# Successive mutations of a minibinder against a FAS1 domain-containing protein

The starting design was a three-helix minibinder of 65 residues, modelled with its first helix lying along the target, a FAS1 domain-containing protein. All structures and rankings here reflect a computed view of the interface, not laboratory measurements.

Target sequence: MLRQSFAALLVAGSLAASGAAFAQSPVMVGGAPMYANKTIAQNAPEAPNLTTLVAAVKAAGLVDTLASKGPFTVFAPTDAAFAKLPKGTVETLVKPENKPTLTKILTYHVVAGDYSAERLMREARRNKGEVHLKTVEGEPLTVKMMGKKLVVIDRTGKAATIQTADVKQSNGVVHVIGSVLMPKMKPAKMG

Starting binder sequence: DEDEEQLYYLMYLAMMFLENALKRGASPKKIRQAIRKAIKEAKKYKPSKKRDKFLKYLRKELKKQ

Structure prediction before any mutation:
């Protein structure tokens, strides 16, 4: 009886110290705290500026994927980023017949691995200011150094600014971006 | 420019929607209707080389249907 009591006290003490360290400096997204001990699927619904992304992920059936072990790097477009799409686009994408297109766009925002801003900067410096990432969708995206900032360049050549970098998750990292990324580059084929 | 960005998204989304509709065997009537809607939306943007190439592409695809 006394031996179990001492062991429980030691375990409780260690756990309390760990919890306190994680709670001291959460990254804010849309004015809400994000917690490093929660998954992407747990944090994203709490961000007031990511409501469109969360709805799209649910419609595509990707919640369980983003709750899984990872690690994942997610380039998360804000609601303002989605508002740049032509009127009615999101309503069209979430229709069941368009689920393959929606899944393609969403998985283009996901990279397997843990790509912090520091890692991206380091790798970009070694490769003429760029790092090429293979997305879960399969098409590459490019992260490019622009002075002290990083931009994400999609297959269409469009740059998305990283507005909030390094939002740590228990299963990866989120970079909040100002534009929706598009896979497959078709403009050359049309000319 | 906001117009140029919107046109860029319209171009790529229309192509992806068209590709998906063809893969899932949507009727020619539904495909023509979607292409005509994309033409109407594209005409709202300022004339440019990119817009005019996109309109040419859409009109070509409409004739195939």
């Amino acid at each position: 009886m006394l031996r179990q009591s001492f062991a429980a006290l030691l375990v409780a003490g260690s756990l309390a110290a760990s919890g306190a360290a994680f709670a001291q400096s959460p990254v804010m997204v849309g004015g809400a705290p994000m917690y490093a001990n929660k998954t992407i699927a747990q944090n994203a619904p709490e961000a007031p500026n990511l409501t469109t992304l969360v709805a799209a992920v649910k419609a595509a059936g990707l919640v369980d994927t983003l709750a899984s072990k990872g690690p994942f790097t997610v380039f998360a477009p804000t609601d303002a980023a989605f508002a740049k799409l032509p009127k009615g686009t999101v309503e069209t994408l979430v229709k069941p017949e368009n689920k393959p297109t929606l899944t393609k766009i969403l998985t283009y925002h996901v990279v397997a691995g843990d790509y912090s801003a520091e890692r991206l900067m380091r790798e970009a410096r070694r490769n003429k200011g760029e790092v090429h990432l293979k997305t879960v969708e399969g098409e590459p995206l490019t992260v490019k150094m622009m002075g002290k900032k990083l931009v994400v360049i999609d297959r269409t050549g469009k740059a998305a600014t990283i507005q909030t970098a390094d939002v740590k998750q228990s299963n990866g990292v989120v970079h909040v971006i100002g534009s929706v990324l598009m896979p497959k580059m078709k403009p050359a084929k049309m000319g | 420019d906001e117009d140029e960005e919107q046109l860029y998204y319209l171009m790529y989304l229309a192509m992806m929607f068209l590709e998906n509709a063809l893969k899932r065997g949507a009727s020619p009537k539904k495909i023509r209707q979607a292409i005509r809607k994309a033409i109407k939306e594209a005409k709202k943007y300022k004339p440019s080389k990119k817009r005019d190439k996109f309109l040419k592409y859409l009109r070509k695809e409409l004739k195939k249907q």

Near the beginning of the binder's first helix, Glu5 formed salt bridges with the target's Lys84 and Lys158, and Gln6 hydrogen-bonded to the Lys84 backbone. Tyr9, Tyr12, Leu13, Met16 and Phe17 followed along the same face, covering a partly nonpolar surface that included the target's Leu85, Leu93, Ile105 and Met182. Asn20 and Arg24 met the target loop at Glu97, while Phe54 and Tyr57 reached from the third helix to its Met190.

Each candidate was made from, and compared with, the best design so far, called the template. Throughout, residues numbered up to 65 belong to the binder and higher numbers to the target.

## 1. Positions 13 and 17

Mutating leucine 13 to methionine and phenylalanine 17 to tyrosine gave a candidate that ranked far lower. In the template, Leu13 rested on the target's Thr89 and Met182, and Phe17 on Thr92, Leu93, Asn98 and Thr101. The mutant could not be placed reliably. A more flexible chain or an added hydroxyl may have disturbed this packing, but the two effects could not be separated.

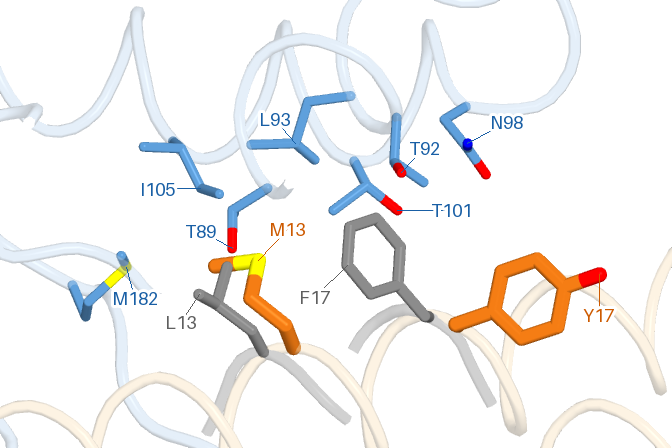
Leucine 13 to methionine and phenylalanine 17 to tyrosine near Thr89, Leu93 and Met182, with old side chains gray, new ones orange and target residues blue. These views use one predicted model apiece and draw its polar contacts as dashes; only those that persist from model to model count as bonds in the text.

## 2. Position 6

Glutamine 6 to isoleucine also ranked far lower, and left the binder's position uncertain. Gln6 had hydrogen-bonded to the backbone of the target's Lys84. An isoleucine side chain cannot do so, which suggested that this bond helped to anchor the helix.

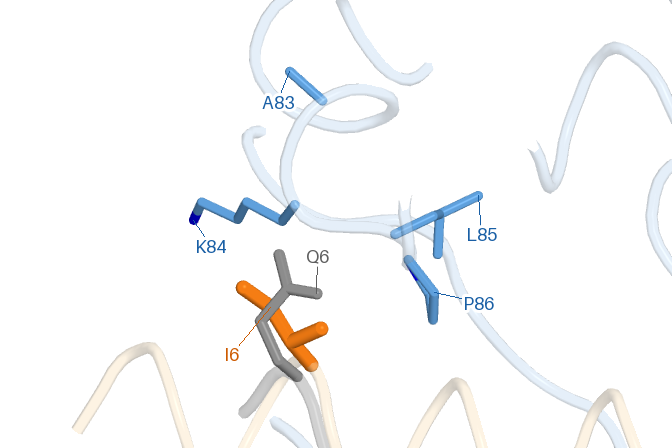
Glutamine 6 to isoleucine beside target residues Ala83 to Pro86.

## 3. Positions 5 and 17

With glutamate 5 to glycine and phenylalanine 17 to valine, the design ranked much lower. No dependable arrangement emerged. Glycine removed the acid that had paired with Lys84 and Lys158, and valine offered less reach toward Leu93. Both residues also favor helices less than those they replaced, so either could have been responsible.

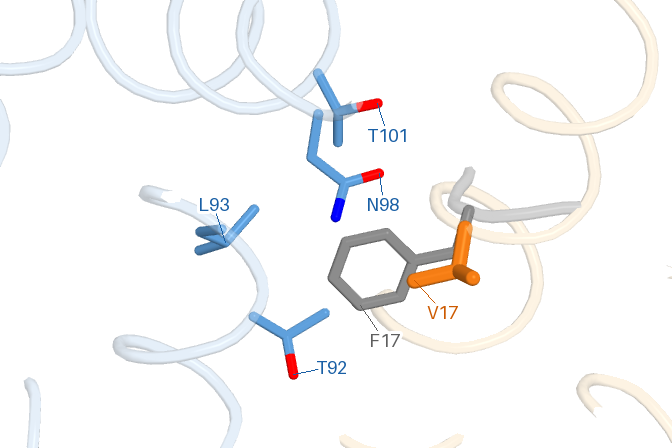
Phenylalanine 17 to valine, overlaid on the earlier design's pose, near Thr92, Leu93, Asn98 and Thr101.

## 4. Positions 5, 10, 24 and 57

A candidate combining glutamate 5 to aspartate, leucine 10 to phenylalanine, arginine 24 to lysine and tyrosine 57 to asparagine ranked far below the template. The shorter Asp5 kept the salt bridge to Lys158 but lost Lys84, and Asn57 gave up the packing on Met190. Phe10 only grazed Pro86, as leucine had, while Lys24 exchanged packing on Glu97 for a hydrogen bond to its backbone. Losses at both ends of the site plausibly outweighed new contacts between Tyr12 and the target's Met182 and Pro183.

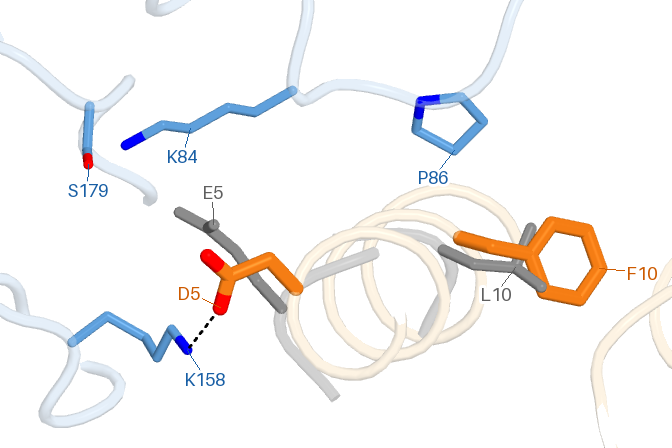
Glutamate 5 to aspartate and leucine 10 to phenylalanine near Lys84, Pro86 and Lys158.

## 5. Position 12

Tyrosine 12 to methionine ranked higher, and the candidate became the template. Midway along the first helix, the tyrosine had lain against Thr156 and Met185, whereas the methionine settled on Met182. A flexible, nonpolar chain may have fitted this methionine-rich loop better than a rigid ring. The gain came despite Phe54 losing contact with Met190.

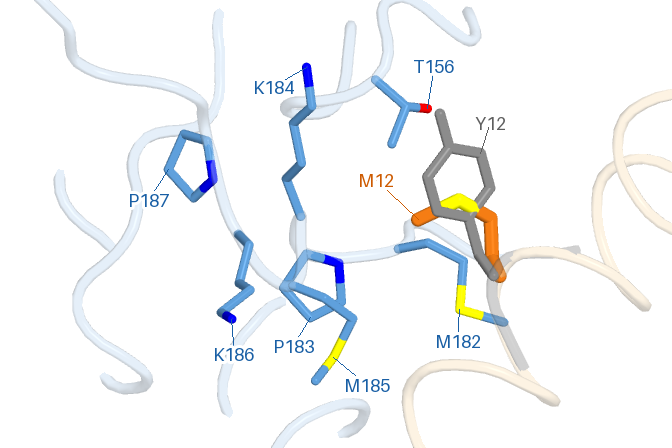
Tyrosine 12 to methionine beside Thr156 and the target stretch from Met182 to Pro187.

## 6. Position 9

The ranking was essentially unchanged by tyrosine 9 to aspartate, which was not retained. Tyr9 had spread across Lys84, Leu85, Pro86, Lys158, Val180 and Met182, with a hydrogen bond to the Val180 backbone. Asp9 kept only the packing on Leu85 and Met182 but formed a salt bridge with Lys158, which Glu5 relinquished. Charge pairing, with small gains near Lys184 and Pro187, apparently made up for the missing ring.

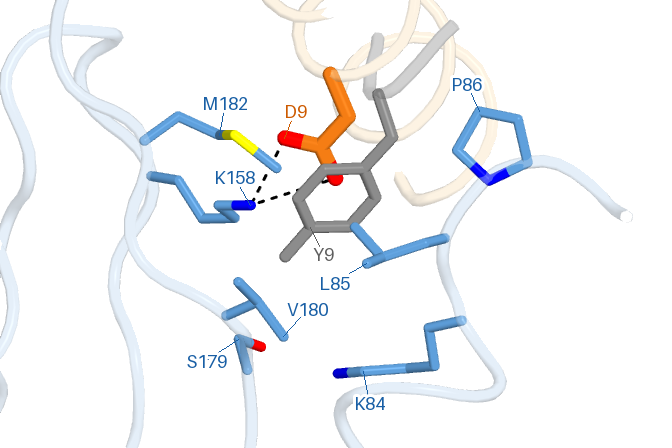
Tyrosine 9 to aspartate near Leu85, Lys158, Val180 and Met182.

## 7. Positions 6, 9, 10 and 13

Together, glutamine 6 to glutamate, tyrosine 9 to phenylalanine, leucine 10 to aspartate and leucine 13 to phenylalanine ranked far lower. The complex was too uncertain for new contacts to be read. The mutations removed hydrogen-bond donors at positions 6 and 9, put a charge near Pro86, and added bulk facing Thr89 and Met182. Any of these might have disrupted the fit.

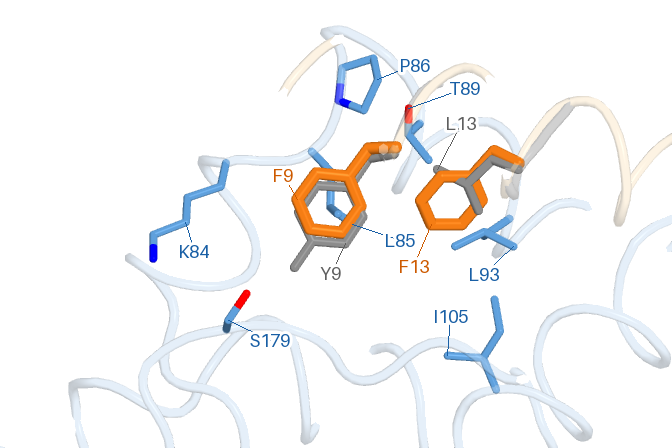
Tyrosine 9 to phenylalanine and leucine 13 to phenylalanine near Leu85, Pro86, Thr89 and Ile105.

## 8. Positions 9, 13, 17 and 29

Tyrosine 9 to aspartate, leucine 13 to isoleucine, phenylalanine 17 to leucine and lysine 29 to arginine ranked higher as a group, and all were carried forward. Asp9 again traded broad packing for a salt bridge with Lys158, and Ile13 preserved the contacts with Thr89 and Met182. Leu17 kept Asn98 and Thr101 but no longer reached Thr92 or Leu93. Position 29, in the second helix, remained off the interface.

Elsewhere, the Met16 backbone gained a hydrogen bond to Thr101, and Gln6 regained its bond to Lys84, which had faded in the previous template. Since Asp9 alone had been neutral, the new side chains at 13 and 17 may have let the helix seat better, though neither was tested singly.

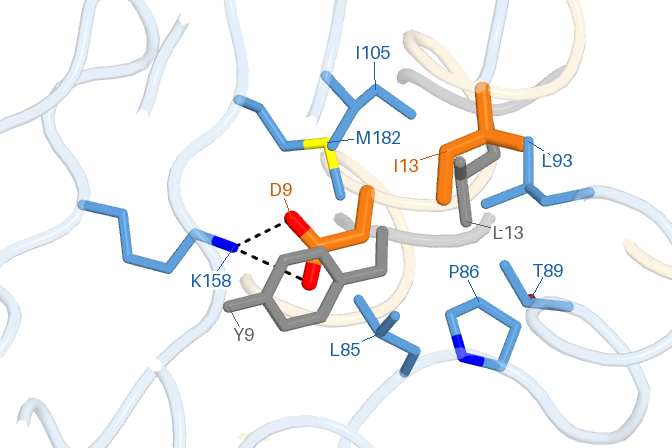
Tyrosine 9 to aspartate and leucine 13 to isoleucine near Leu85, Thr89, Lys158 and Met182.

## 9. Positions 2 and 8

The candidate carrying glutamate 2 to leucine and tyrosine 8 to valine ranked higher and replaced the template. Glu2 and Tyr8 had made only glancing contact with Lys84 and Thr156, respectively, and their replacements packed against those residues. Lysine's hydrocarbon stem and threonine's methyl group both offer nonpolar surface, which probably suited the aliphatic side chains. How the gain divided between them was unknown.

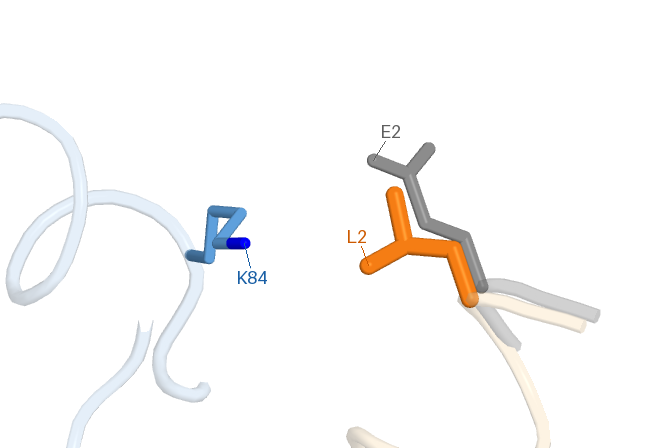
Glutamate 2 to leucine beside the target's Lys84.

## 10. Positions 53 and 56

Lysine 53 to arginine with lysine 56 to arginine ranked about level, so the template stayed. Both mutations lay in the third helix and conserved charge. Lys53 had merely brushed Met190, Lys56 had no target partner, and neither arginine found one.

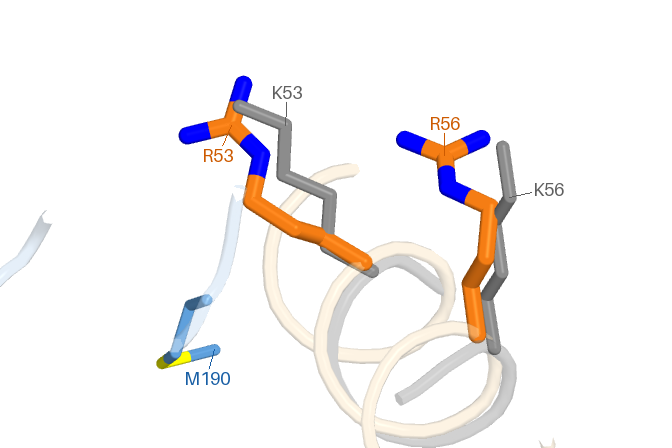
Lysine 53 to arginine and lysine 56 to arginine, with the target's Met190.

## 11. Position 6

Changing glutamine 6 to tyrosine lowered the ranking. The ring packed on Lys84, but the hydrogen bond to that residue's backbone disappeared. As with isoleucine, a less polar side chain seemed a poor substitute for the glutamine amide.

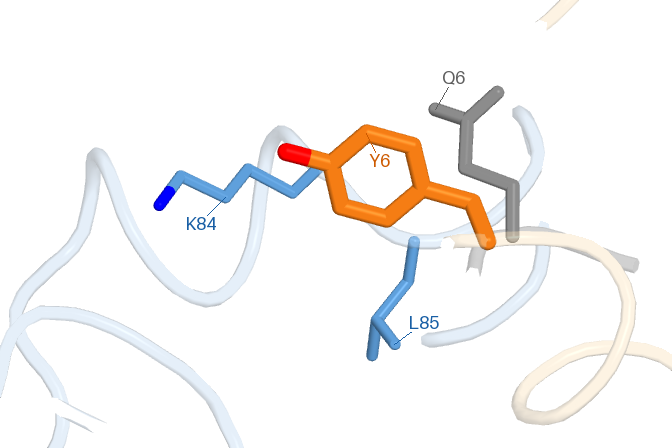
Glutamine 6 to tyrosine beside Lys84 and Leu85.

## 12. Position 45

Tyrosine 45 to leucine ranked below the template. Tyr45, in the loop after the second helix, had only skimmed Pro86, and leucine made no lasting target contact, while Glu5 gained a salt bridge with Lys84. These changes did not explain the decline. The ring may have supported the binder's own fold.

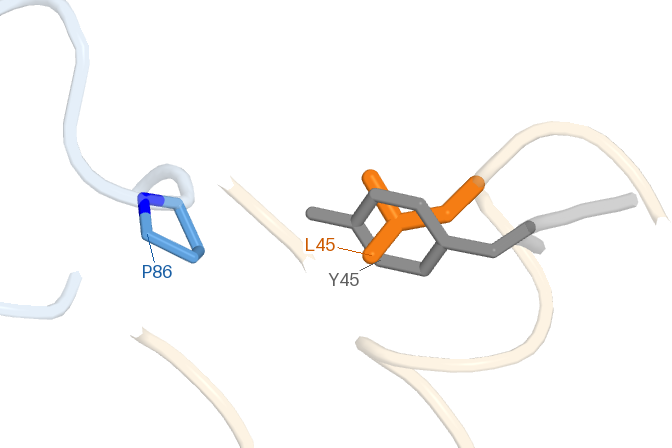
Tyrosine 45 to leucine near the target's Pro86.

## 13. Positions 11, 12, 16 and 57

A lower ranking followed methionine 11 to isoleucine, methionine 12 to phenylalanine, methionine 16 to leucine and tyrosine 57 to histidine. Position 11 stayed marginal, shifting from Met190 to Met185. Phe12 kept Thr156 and Met185 but exchanged Lys184 for Met182. Leu16 retained Lys104, Ile105, Pro183 and Met185 while losing Thr101, and His57 lost Met190 but hydrogen-bonded to the Lys189 backbone. The result was consistent with the earlier preference for methionine over a ring at position 12, without isolating it.

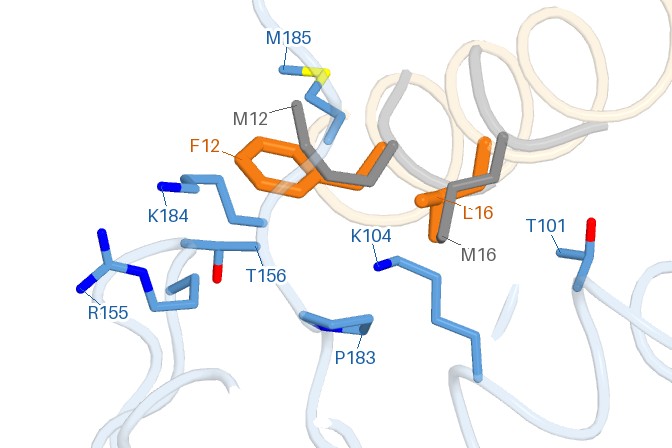
Methionine 16 to leucine and methionine 12 to phenylalanine near Thr101, Lys104, Thr156 and Met185.

## 14. Positions 40 and 63

Lysine 40 to arginine and lysine 63 to arginine left the ranking much as it was, and were set aside. These positions, in the second and third helices, had no steady target contact before or after, and kept their positive charge.

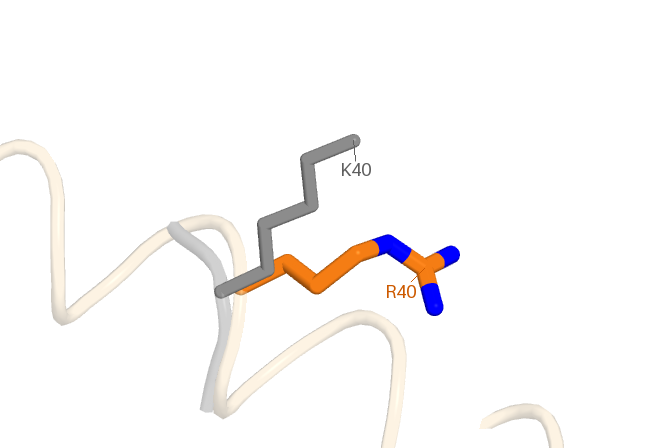
Lysine 40 to arginine, with no target residue close enough to be drawn.

## 15. Position 7

Leucine 7 to phenylalanine ranked alongside the template and was not adopted. Although in the first helix, neither side chain engaged the target. Neighboring Gln6 gained packing on Leu85 and Pro86, while Phe54 lost Met190, to no evident net effect.

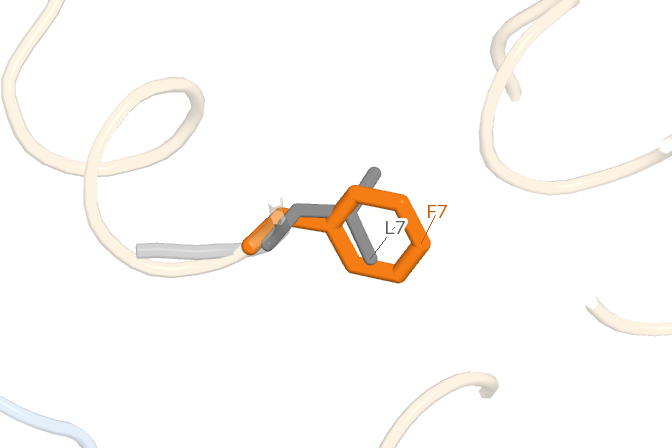
Leucine 7 to phenylalanine, with no target residue in range.

## 16. Positions 8, 17, 54 and 61

Introducing valine 8 to leucine, leucine 17 to phenylalanine, phenylalanine 54 to leucine and glutamate 61 to proline ranked the design far lower. No trustworthy complex was obtained. The first three mutations altered contacts with Thr156, with Asn98 and Thr101, and with Met190, respectively. Glu61 had not engaged the target, but proline could have broken the third helix. Phe17 had been tolerated in earlier templates, so it could not simply be blamed.

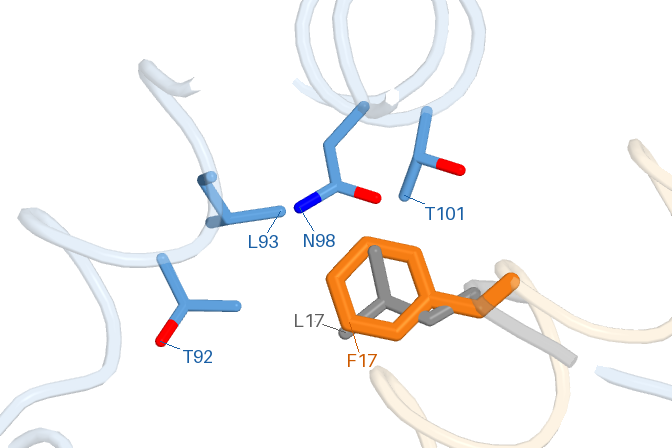
Leucine 17 to phenylalanine near Thr92, Leu93, Asn98 and Thr101.

## 17. Position 24

Arginine 24 to glutamine made little difference to the ranking, and arginine was kept. At the end of the first helix, Arg24 had packed on Glu97, whereas glutamine only grazed Glu97 and Pro100. This edge contact therefore appeared to contribute little.

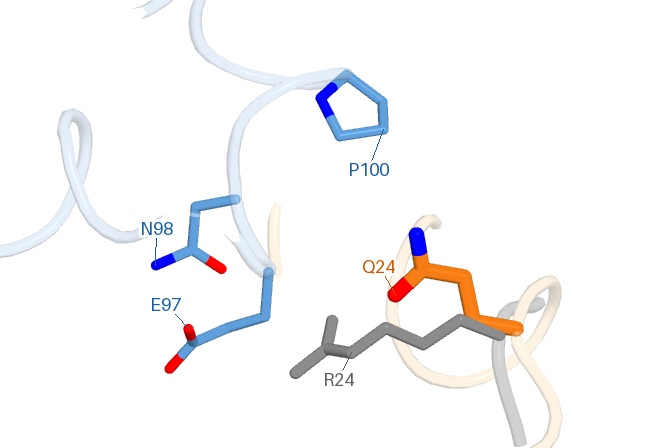
Arginine 24 to glutamine near Glu97, Asn98 and Pro100.

## 18. Position 46

With lysine 46 to arginine, the candidate ranked about the same, and the template stood. The mutation conserved charge at a loop position where neither side chain held the target.

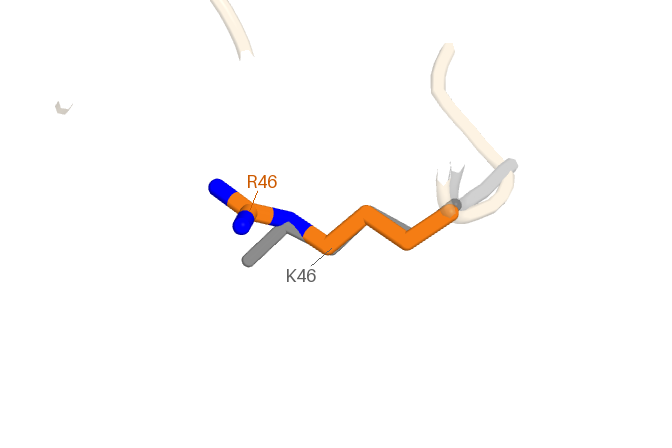
Lysine 46 to arginine, with no target residue near enough to appear.

## The final design and the target's preferences

Candidate 9 was the best overall. It ranked far higher than the starting design, with a confidently predicted interface, and carried the mutations to Leu2, Val8, Asp9, Met12, Ile13, Leu17 and Arg29.

Final binder sequence: DLDEEQLVDLMMIAMMLLENALKRGASPRKIRQAIRKAIKEAKKYKPSKKRDKFLKYLRKELKKQ

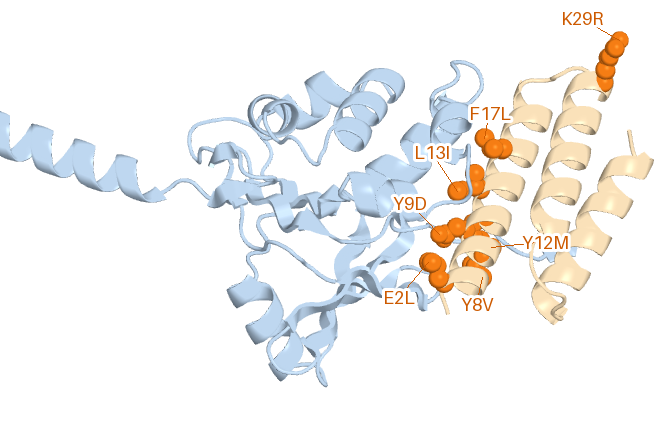
The final complex, with the target pale blue, the binder pale orange and side chains that differ from the start shown as orange spheres.

The predictions favored an interface carried by one helix, with polar anchors and mostly aliphatic packing. The clearest preferences were glutamine at position 6, bonding to the target's Lys84 backbone, and flexible methionine at 12, against Thr156 and the loop around Met185. Position 9 accepted either a broadly packing tyrosine or an aspartate paired with Lys158.

Other preferences rested on grouped mutations: leucine at 2 against Lys84, valine at 8 against Thr156, isoleucine at 13 against Thr89 and Met182, and leucine at 17 against Asn98 and Thr101. Glu5 beside Lys158, Met16 over Ile105 and Pro183, and Phe54 and Tyr57 on Met190 were replaced only in lower-ranking combinations. Asn20, bonded to the Glu97 backbone, was never varied.

The predictions argued against hydrophobic replacements for Gln6 and against leucine in place of Tyr45, and more tentatively against rings at 12 and 13 or proline in the third helix. Exchanging lysine for arginine away from the interface offered no predicted benefit by itself.